The site on the ribosomal silencing factor RsfS poses a mixed chemical problem: aromatic and aliphatic side chains lie among acidic ones, so a binder has to cover greasy surface without leaving buried carboxylates short of partners. The binder here is a nanobody of 116 residues. All the structures and binding effects described are computed, and none has been measured in a laboratory.

Target sequence: MNTETELKEDSGLQSANLAYEIADDIQAENIARFNISTDCFYTDFAVIMTSQSSTHSRAICEQIESTLKSKGTKLHHKEGDHKSGWILLDYHDLVIHIFDKEARDFYEIEHVWPNRIQIGPITL

Starting nanobody: EVQLQASGGGLVQAGGSLRLSCAASRSFDGLPLWGWYRQAPGKQRELVASIVGIRFTNYPDSVKGRFAISRDNAENTVYLQMNSLKPEDTAVYYCNTPSTDREDFWGQGTQVTVSS

Here is the predicted structure of the unmutated complex.
């Protein structure tokens, strides 16, 4: 907790948990957090969620970006958009995937990490 | 107008290498997934490499360790480095960015022929 100025560099886990909470507060669905470090040398954590509409995807994305930026966590790369049904936010230690329902079911991205370790419950 | 253009194919001896490239001629909005696919005569088209974003790659066992997909930071060009080529790799190779909300565009592909 910082009172004076300096934000601690976020751990990937802290950022994953914050993204999970933000998405849940805005009613994203099926929000899952995984430790994927054993399958992926590129990153440590993944947060995957389902949005209800393209407008909802944009809102979730904007809130996550704004909040993580305010905590000193810098976005490395962003790809996709709300029209495609898939937004990817790459934060080095963390990757966040925001899908609409159809894209979530079509891509099944979590299956590329066979040794993934689920962190906490998946929301409904 | 063709939006995705695969190139770099040709004839190569077994054990050799080729590098394929795929360029999009205009913005092909916003899809994080790009893939290389191949189709041999009489066979179904199959995925041989995928990349999500700029660095999250995946391969089927038949090519893992021999093929490498990569993407230009400009996001409009994707490459496939193919090493230790085998006659079984002979096929037309295509690049694509499959999506549920638009019809796939496959283009002409590029022929790869591996002689023994």
């Amino acid at each position: 907790m910082n009172t004076e100025t300096e934000l601690k560099e976020d751990s990937g886990l802290q950022s994953a948990n914050l993204a999970y909470e933000i998405a849940d507060d805005i009613q994203a669905e099926n929000i899952a957090r995984f430790n994927i470090s054993t399958d992926c040398f590129y990153t440590d954590f993944a947060v995957i969620m389902t949005s209800q509409s393209s407008t909802h995807s944009r809102a979730i994305c904007e809130q996550i970006e704004s909040t993580l930026k305010s905590k000193g966590t810098k976005l490395h790369h962003k790809e996709g958009d709300h029209k495609s049904g898939w937004i990817l936010l790459d934060y080095h230690d963390l990757v966040i995937h925001i899908f609409d329902k159809e894209a979530r079911d079509f891509y099944e991205i979590e299956h590329v990490w066979p040794n993934r370790i689920q962190i906490g419950p998946i929301t409904l | 107008e063709v939006q995705l253009q695969a190139s770099g194919g040709g004839l190569v001896q077994a054990g050799g290498s080729l590098r394929l490239s795929c360029a999009a001629s205009r913005s092909f909005d916003g899809l994080p997934l790009w893939g290389w696919y191949r189709q041999a005569p009489g066979k179904q088209r199959e995925l041989v490499a995928s990349i999500v974003g700029i660095r999250f790659t995946n391969y089927p066992d038949s090519v893992k360790g021999r093929f490498a997909i990569s993407r230009d930071n400009a996001e409009n060009t994707v490459y496939l480095q193919m090493n230790s080529l085998k006659p079984e790799d002979t096929a037309v190779y295509y690049c694509n960015t499959p999506s549920t909300d638009r019809e796939d565009f496959w283009g002409q592909g590029t022929q790869v022929t591996v002689s023994s």

Numbering runs sequentially along each chain and follows no antibody scheme. In the starting model, our first lead, CDR1 lies against target S84, W86 and L88, CDR2 reaches target Y42 and D90, and CDR3 meets a helix bearing target F106 and Y107.

The first variant pairs L31G in CDR1 with N58K in CDR2 and is predicted to bind worse. In the lead, L31 rests against target S84 and N58 grazes target V112. Glycine removes a packing side chain and may loosen the loop, but the variant cannot be placed reliably on the target, so its new contacts are unknown.

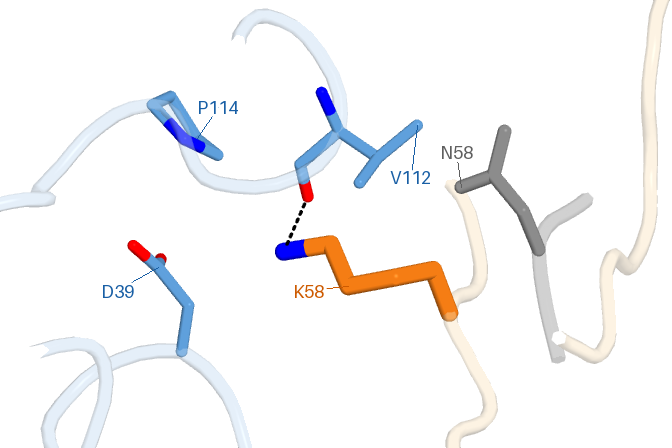
N58K near target D39, V112 and P114, with the old side chain gray, the new one orange and target residues blue. Dashes in these pictures mark polar contacts in a single prediction; a bond that most other predictions lack is treated as absent in the text.

With L33H in CDR1 and G53A and R55W in CDR2, predicted affinity is lower. L33 normally lies against target W86 and Y107, while R55 forms a salt bridge with target D90 and hydrogen bonds to the backbone of target Y42 and H92. No dependable complex emerges, though tryptophan clearly cannot supply arginine's charge.

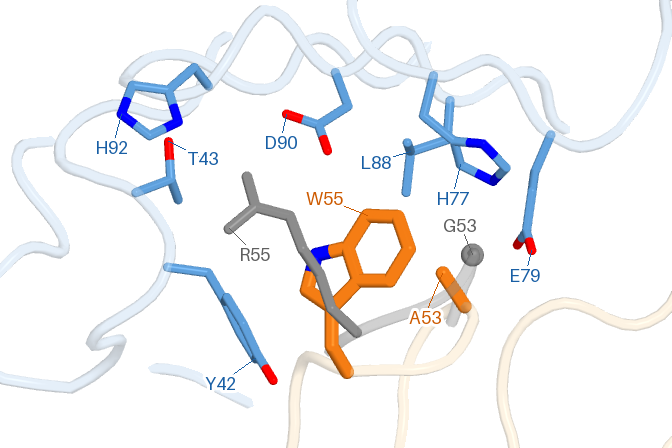
R55W and G53A among target Y42, E79, L88, D90 and H92.

Combining L33S with R55L is also expected to give a weaker binder. Serine offers little to the target aromatics that L33 touches, and leucine cannot pair with target D90. Either loss could be responsible, and the binding geometry is too uncertain to say more.

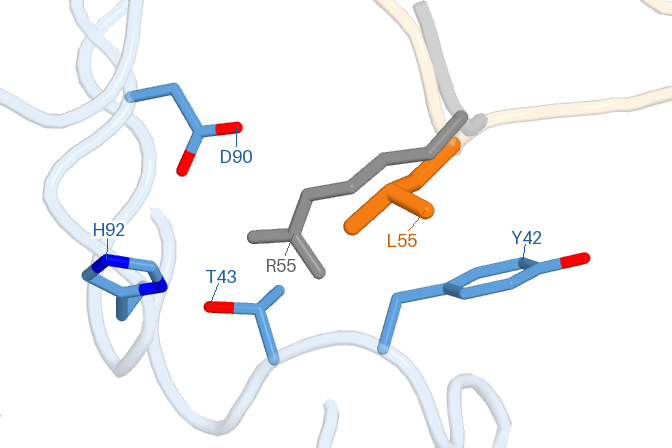
R55L laid onto the lead's pose, beside target Y42, T43, D90 and H92.

A variant carrying D29Y and G30D in CDR1 and P98F in CDR3 is predicted to bind worse. Replacing D29 removes a negative charge near target D81, but G30D puts one back next door. In the lead, the backbones of G30 and P98 hydrogen bond to target S84 and Y107 respectively. New side chains might disturb those bonds, though there is no trustworthy structure to check.

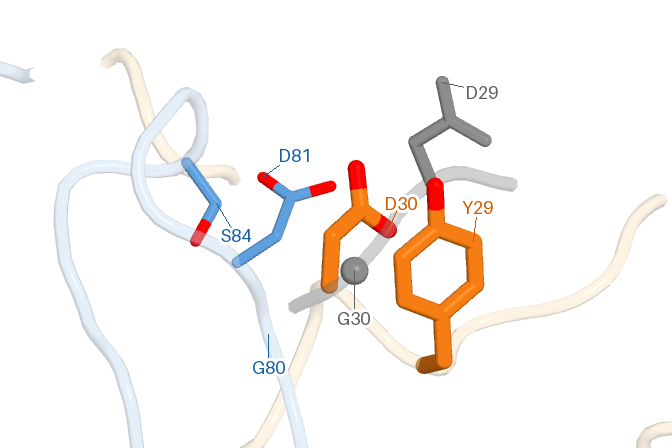
G30D and D29Y near target G80, D81 and S84.

P32H, L33I and G53R together lower the predicted affinity. The CDR1 residue P32 nestles against target E79, G80, W86 and L88, and G53 just reaches target E79 and L88. Larger side chains may crowd this shared patch, but the variant's placement is unresolved and no single mutation can be blamed.

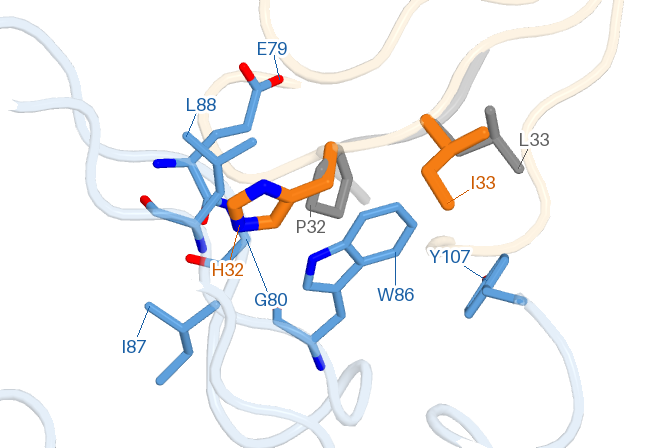
P32H and L33I laid onto the lead's pose, with target E79, W86, L88 and Y107.

The variant with F56P in CDR2 and D104E in CDR3 is predicted to bind far better, and it becomes the current lead. F56 contacts target C40, Y42, T43, D90 and V95, whereas proline only brushes C40, and neither acid at binder position 104 holds a steady contact. The nanobody shifts, however: V52 trades target W86 for I109 and V112, P32 gains target Y107, L33 loses target W86, and R55 loses its bond to the target Y42 backbone. The new seating may account for the gain, since the local contacts do not.

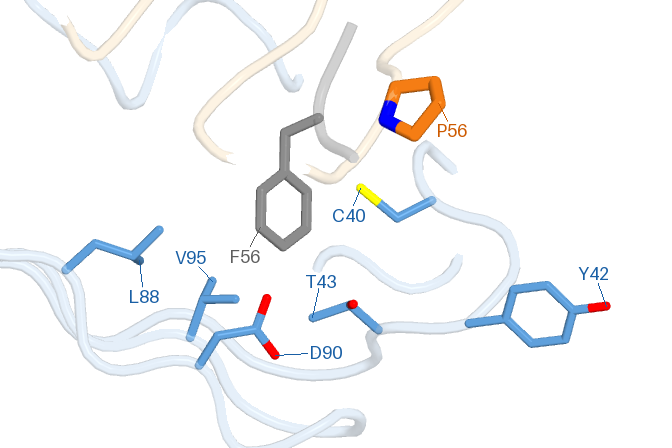
F56P beside target C40, Y42, T43, L88, D90 and V95.

On this background, the CDR2 mutations V52T and I54L are expected to make a much weaker binder. Threonine puts a hydroxyl where valine meets the nonpolar target I109 and V112, and leucine changes the shape presented to target H77. Burying that hydroxyl is a plausible cost, although the model settles on no clear arrangement.

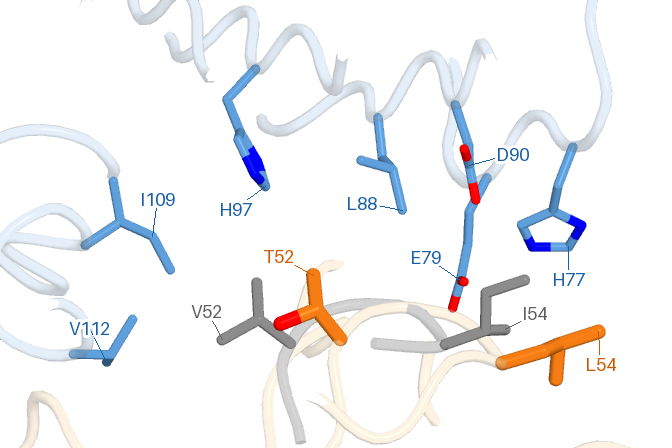
V52T and I54L with target H77, E79, I109 and V112.

Predicted affinity falls steeply with P56R and the CDR3 mutation E103Q. The lead's P56 makes only glancing contact with target C40, and its E103 has no steady partner. Arginine may be awkward to accommodate, but with so few old contacts and no reliable new ones, the result stays unexplained.

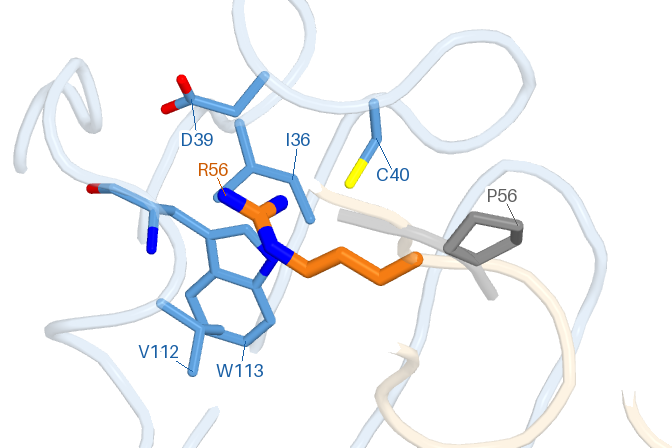
P56R laid onto the lead's pose, near target D39, C40, V112 and W113.

V52T, now paired with T100Y in CDR3, is predicted to bind far worse. The hydroxyl again replaces a methyl near target I109 and V112, while a bulky ring replaces the threonine against target F106. The complex is poorly defined. Suspicion falls on V52T because it recurs, but it is never tested alone.

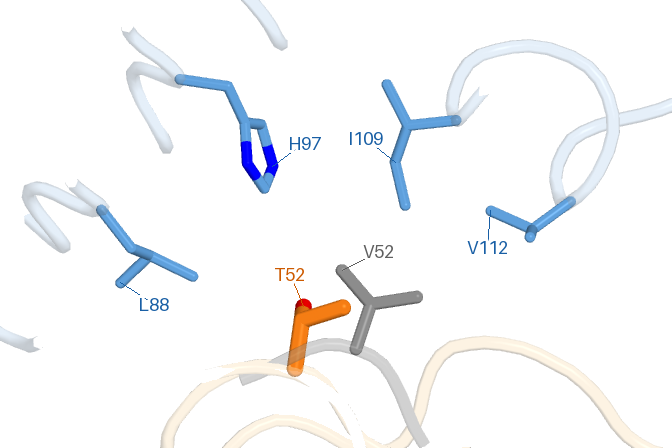
V52T beside target L88, H97, I109 and V112.

R55L with the CDR3 mutation S99N gives a much lower predicted affinity. In the current lead, R55 hydrogen bonds to target T43 and pairs with target D90, while S99 merely skims target F106 and Y107. Losing the salt bridge seems the likelier cause, an inference from the old contacts because the new ones cannot be assigned.

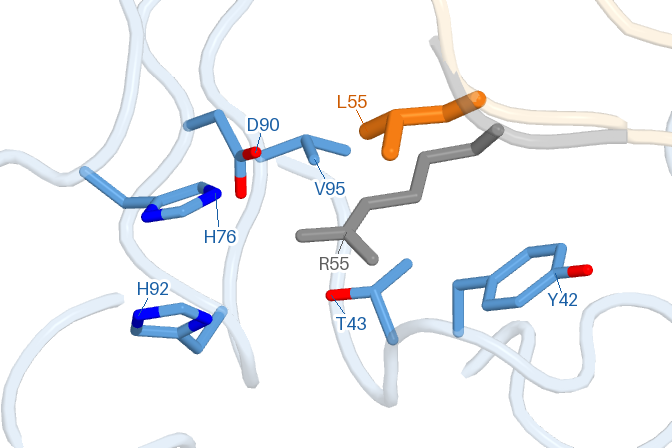
R55L among target Y42, T43, D90 and H92.

Introducing P32W and S99W is expected to weaken binding greatly. P32 sits against target W86 and Y107, and S99 lies at the edge of target F106 and Y107. Aromatic rings can stack favorably, but they need room. These may not have it, and no convincing docking is found.

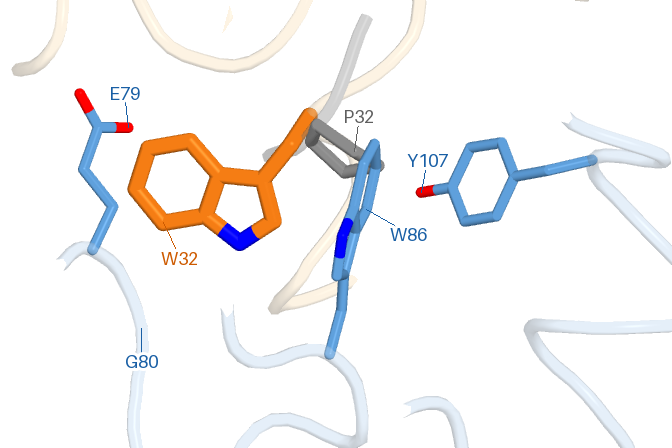
P32W near target E79, G80, W86 and Y107.

The G53S and S99R variant is predicted to bind far worse. Here the new contacts can be read: S53 hydrogen bonds to target E79 and presses against E79 and L88, while R99 only grazes target Y107. Elsewhere, P32 loses target Y107 and V52 loses target I109 and V112. The added hydrogen bond apparently fails to repay the hydrophobic contact given up.

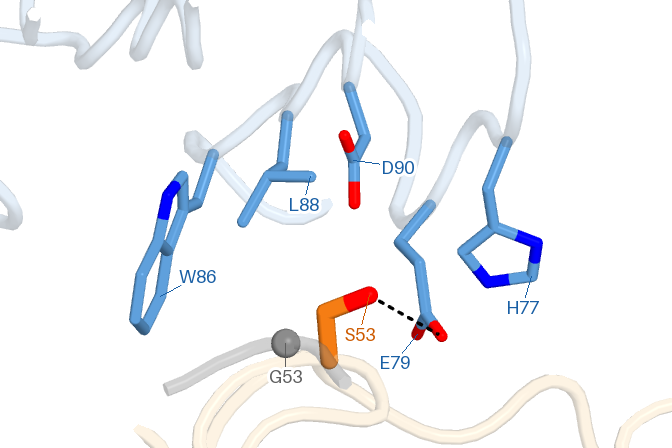
G53S with target H77, E79, W86, L88 and D90.

For P32Q, G53M and T100L, predicted affinity is again much lower. Glutamine brings a polar amide to the proline's place by target W86 and Y107, methionine adds bulk near target E79, W86 and L88, and leucine alters the contact with target F106. The variant has no well-defined position, but crowding would fit every replacement tried for G53.

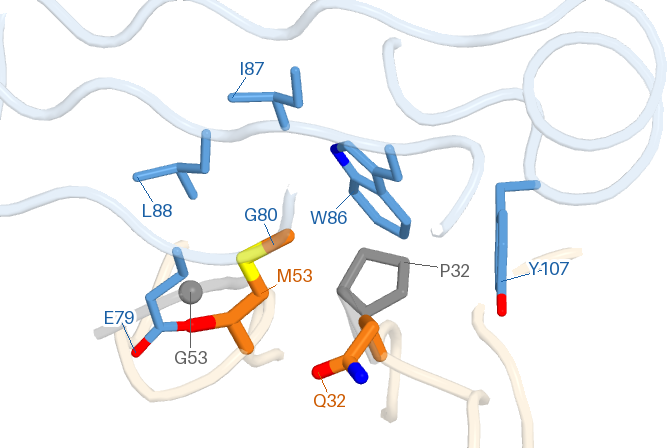
G53M and P32Q near target E79, W86, L88 and Y107.

A variant combining P32A, P56F and P98K is expected to be a far stronger binder and takes over as the current lead, retaining D104E. The restored F56 contacts target C40, T43, L88, D90 and V95. Like the proline before it, K98 touches target F106, but it also lies along Y107 and hydrogen bonds to the backbone of both. A32 keeps only a light touch on target W86. As the nanobody shifts, L31 settles onto target E79, W86 and L88, D29 moves clear of target D81, and V52 and T57 release target V112.

The credit cannot be divided among these mutations. Both removing and restoring F56 accompany large predicted gains, which suggests that its value depends on the surrounding sequence, or that the accompanying mutations matter more.

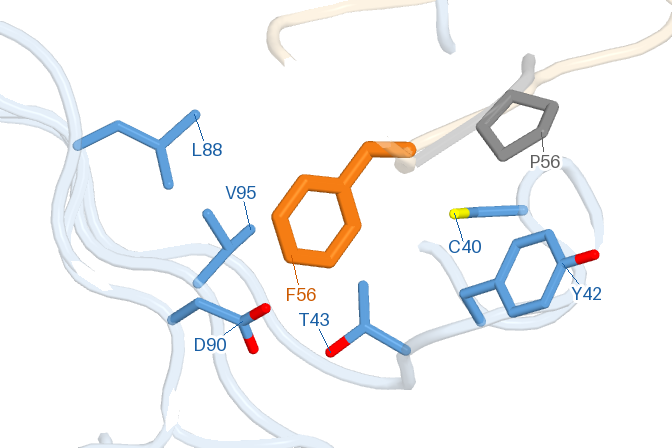
P56F among target C40, Y42, T43, L88, D90 and V95.

Adding A32V, L33V and R102K lowers predicted affinity sharply. In the lead, A32 is close to target W86 and L33 touches target V112. The CDR3 residue R102 forms salt bridges with target D100 and E102, hydrogen bonds to the target S84 backbone, and lies against target A103, F106 and Y107. Lysine keeps the charge but lacks the flat guanidinium that can engage several partners at once. That may matter, though the valines could contribute and the variant's orientation is uncertain.

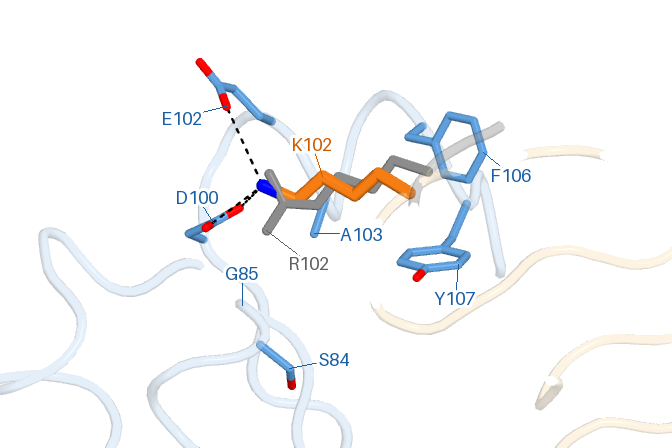
R102K beside target S84, D100, E102, F106 and Y107.

With V52Q, Y59K and R102I, the nanobody is predicted to bind far worse. I102 still touches target E102, A103 and F106, but arginine's salt bridges and hydrogen bond are gone. In CDR2, Q52 keeps target W86 and loses I109, and K59 lacks the main-chain hydrogen bond that Y59 makes to target D39. Framework K64 also loses its bond to target T38. L33 gains target Y107 and I109, and the binder's T100 backbone bonds to target Y107, but these seem insufficient compensation.

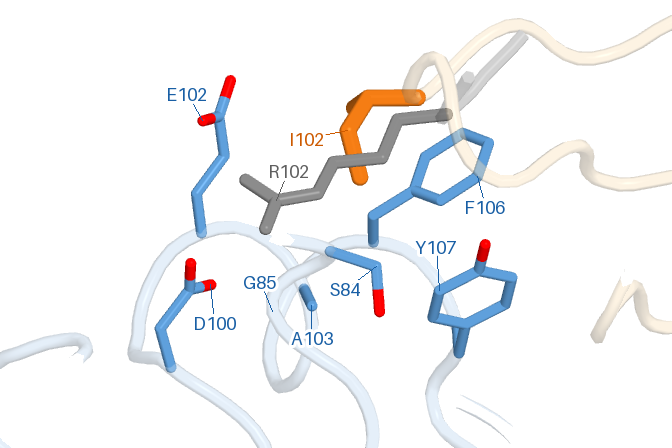
R102I with target S84, D100, E102, A103 and F106.

L33I with the CDR3 mutation D101Y is predicted to bind better and becomes the current lead. Where L33 touches target V112, I33 meets target W86, Y107 and I109, so its branching may suit this hydrophobic cluster. Y101 makes slight contact with target Y107, where D101 has no steady partner. The contacts point toward isoleucine without isolating it, and the same mutation, alongside P32H and G53R, is part of an earlier predicted loss.

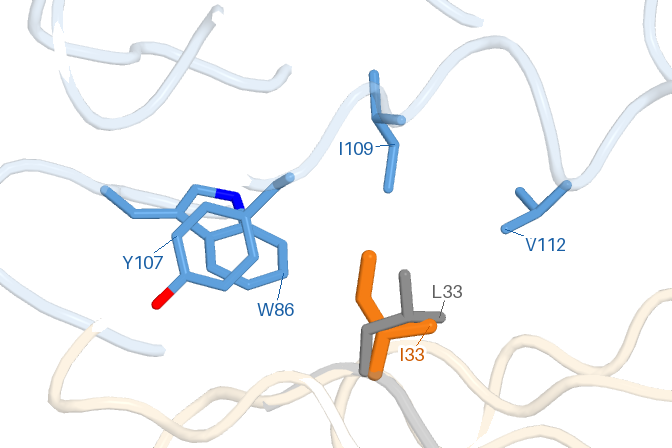
L33I among target W86, Y107, I109 and V112.

This lead is the best design overall, differing from the start by P32A, L33I, P98K, D101Y and D104E. Its interface is modelled with confidence, and its predicted affinity is far higher than that of the starting nanobody.

Final nanobody: EVQLQASGGGLVQAGGSLRLSCAASRSFDGLAIWGWYRQAPGKQRELVASIVGIRFTNYPDSVKGRFAISRDNAENTVYLQMNSLKPEDTAVYYCNTKSTYREEFWGQGTQVTVSS

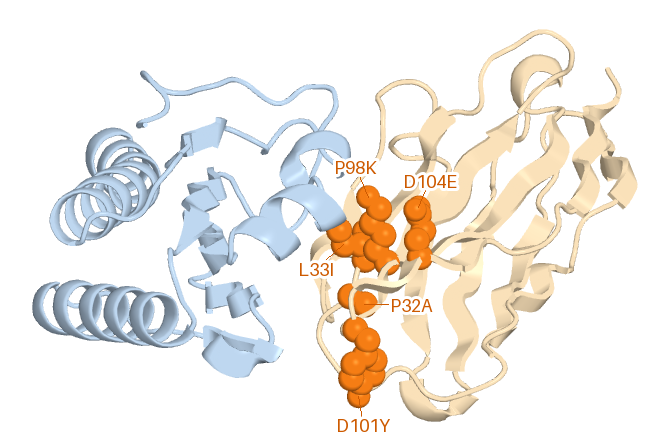
The whole final complex, with the target pale blue, the binder pale orange and side chains that differ from the start as orange spheres.

The predictions favor a binder that covers the hydrophobic middle of this site with medium-sized aliphatic side chains: L31, I33 and V52 together span target W86, L88, Y107, I109 and V112. In the final arrangement, the ring of F56 covers the neighboring patch around target C40, Y42 and V95. Long positive side chains answer the acids, with binder R55 on target D90, binder K98 on target E108 and the nearby helix backbone, and binder R102 on target D100 and E102. Binder Y59 and K64 add hydrogen bonds to the target backbone at D39 and T38.

The things to avoid are less certain, because every variant carries several mutations. On the binder, the predictions favor keeping position 32 compact, 52 nonpolar, 53 as glycine, and both 55 and 102 as arginine. They disfavor adding bulk or a polar contact at the expense of the hydrophobic center.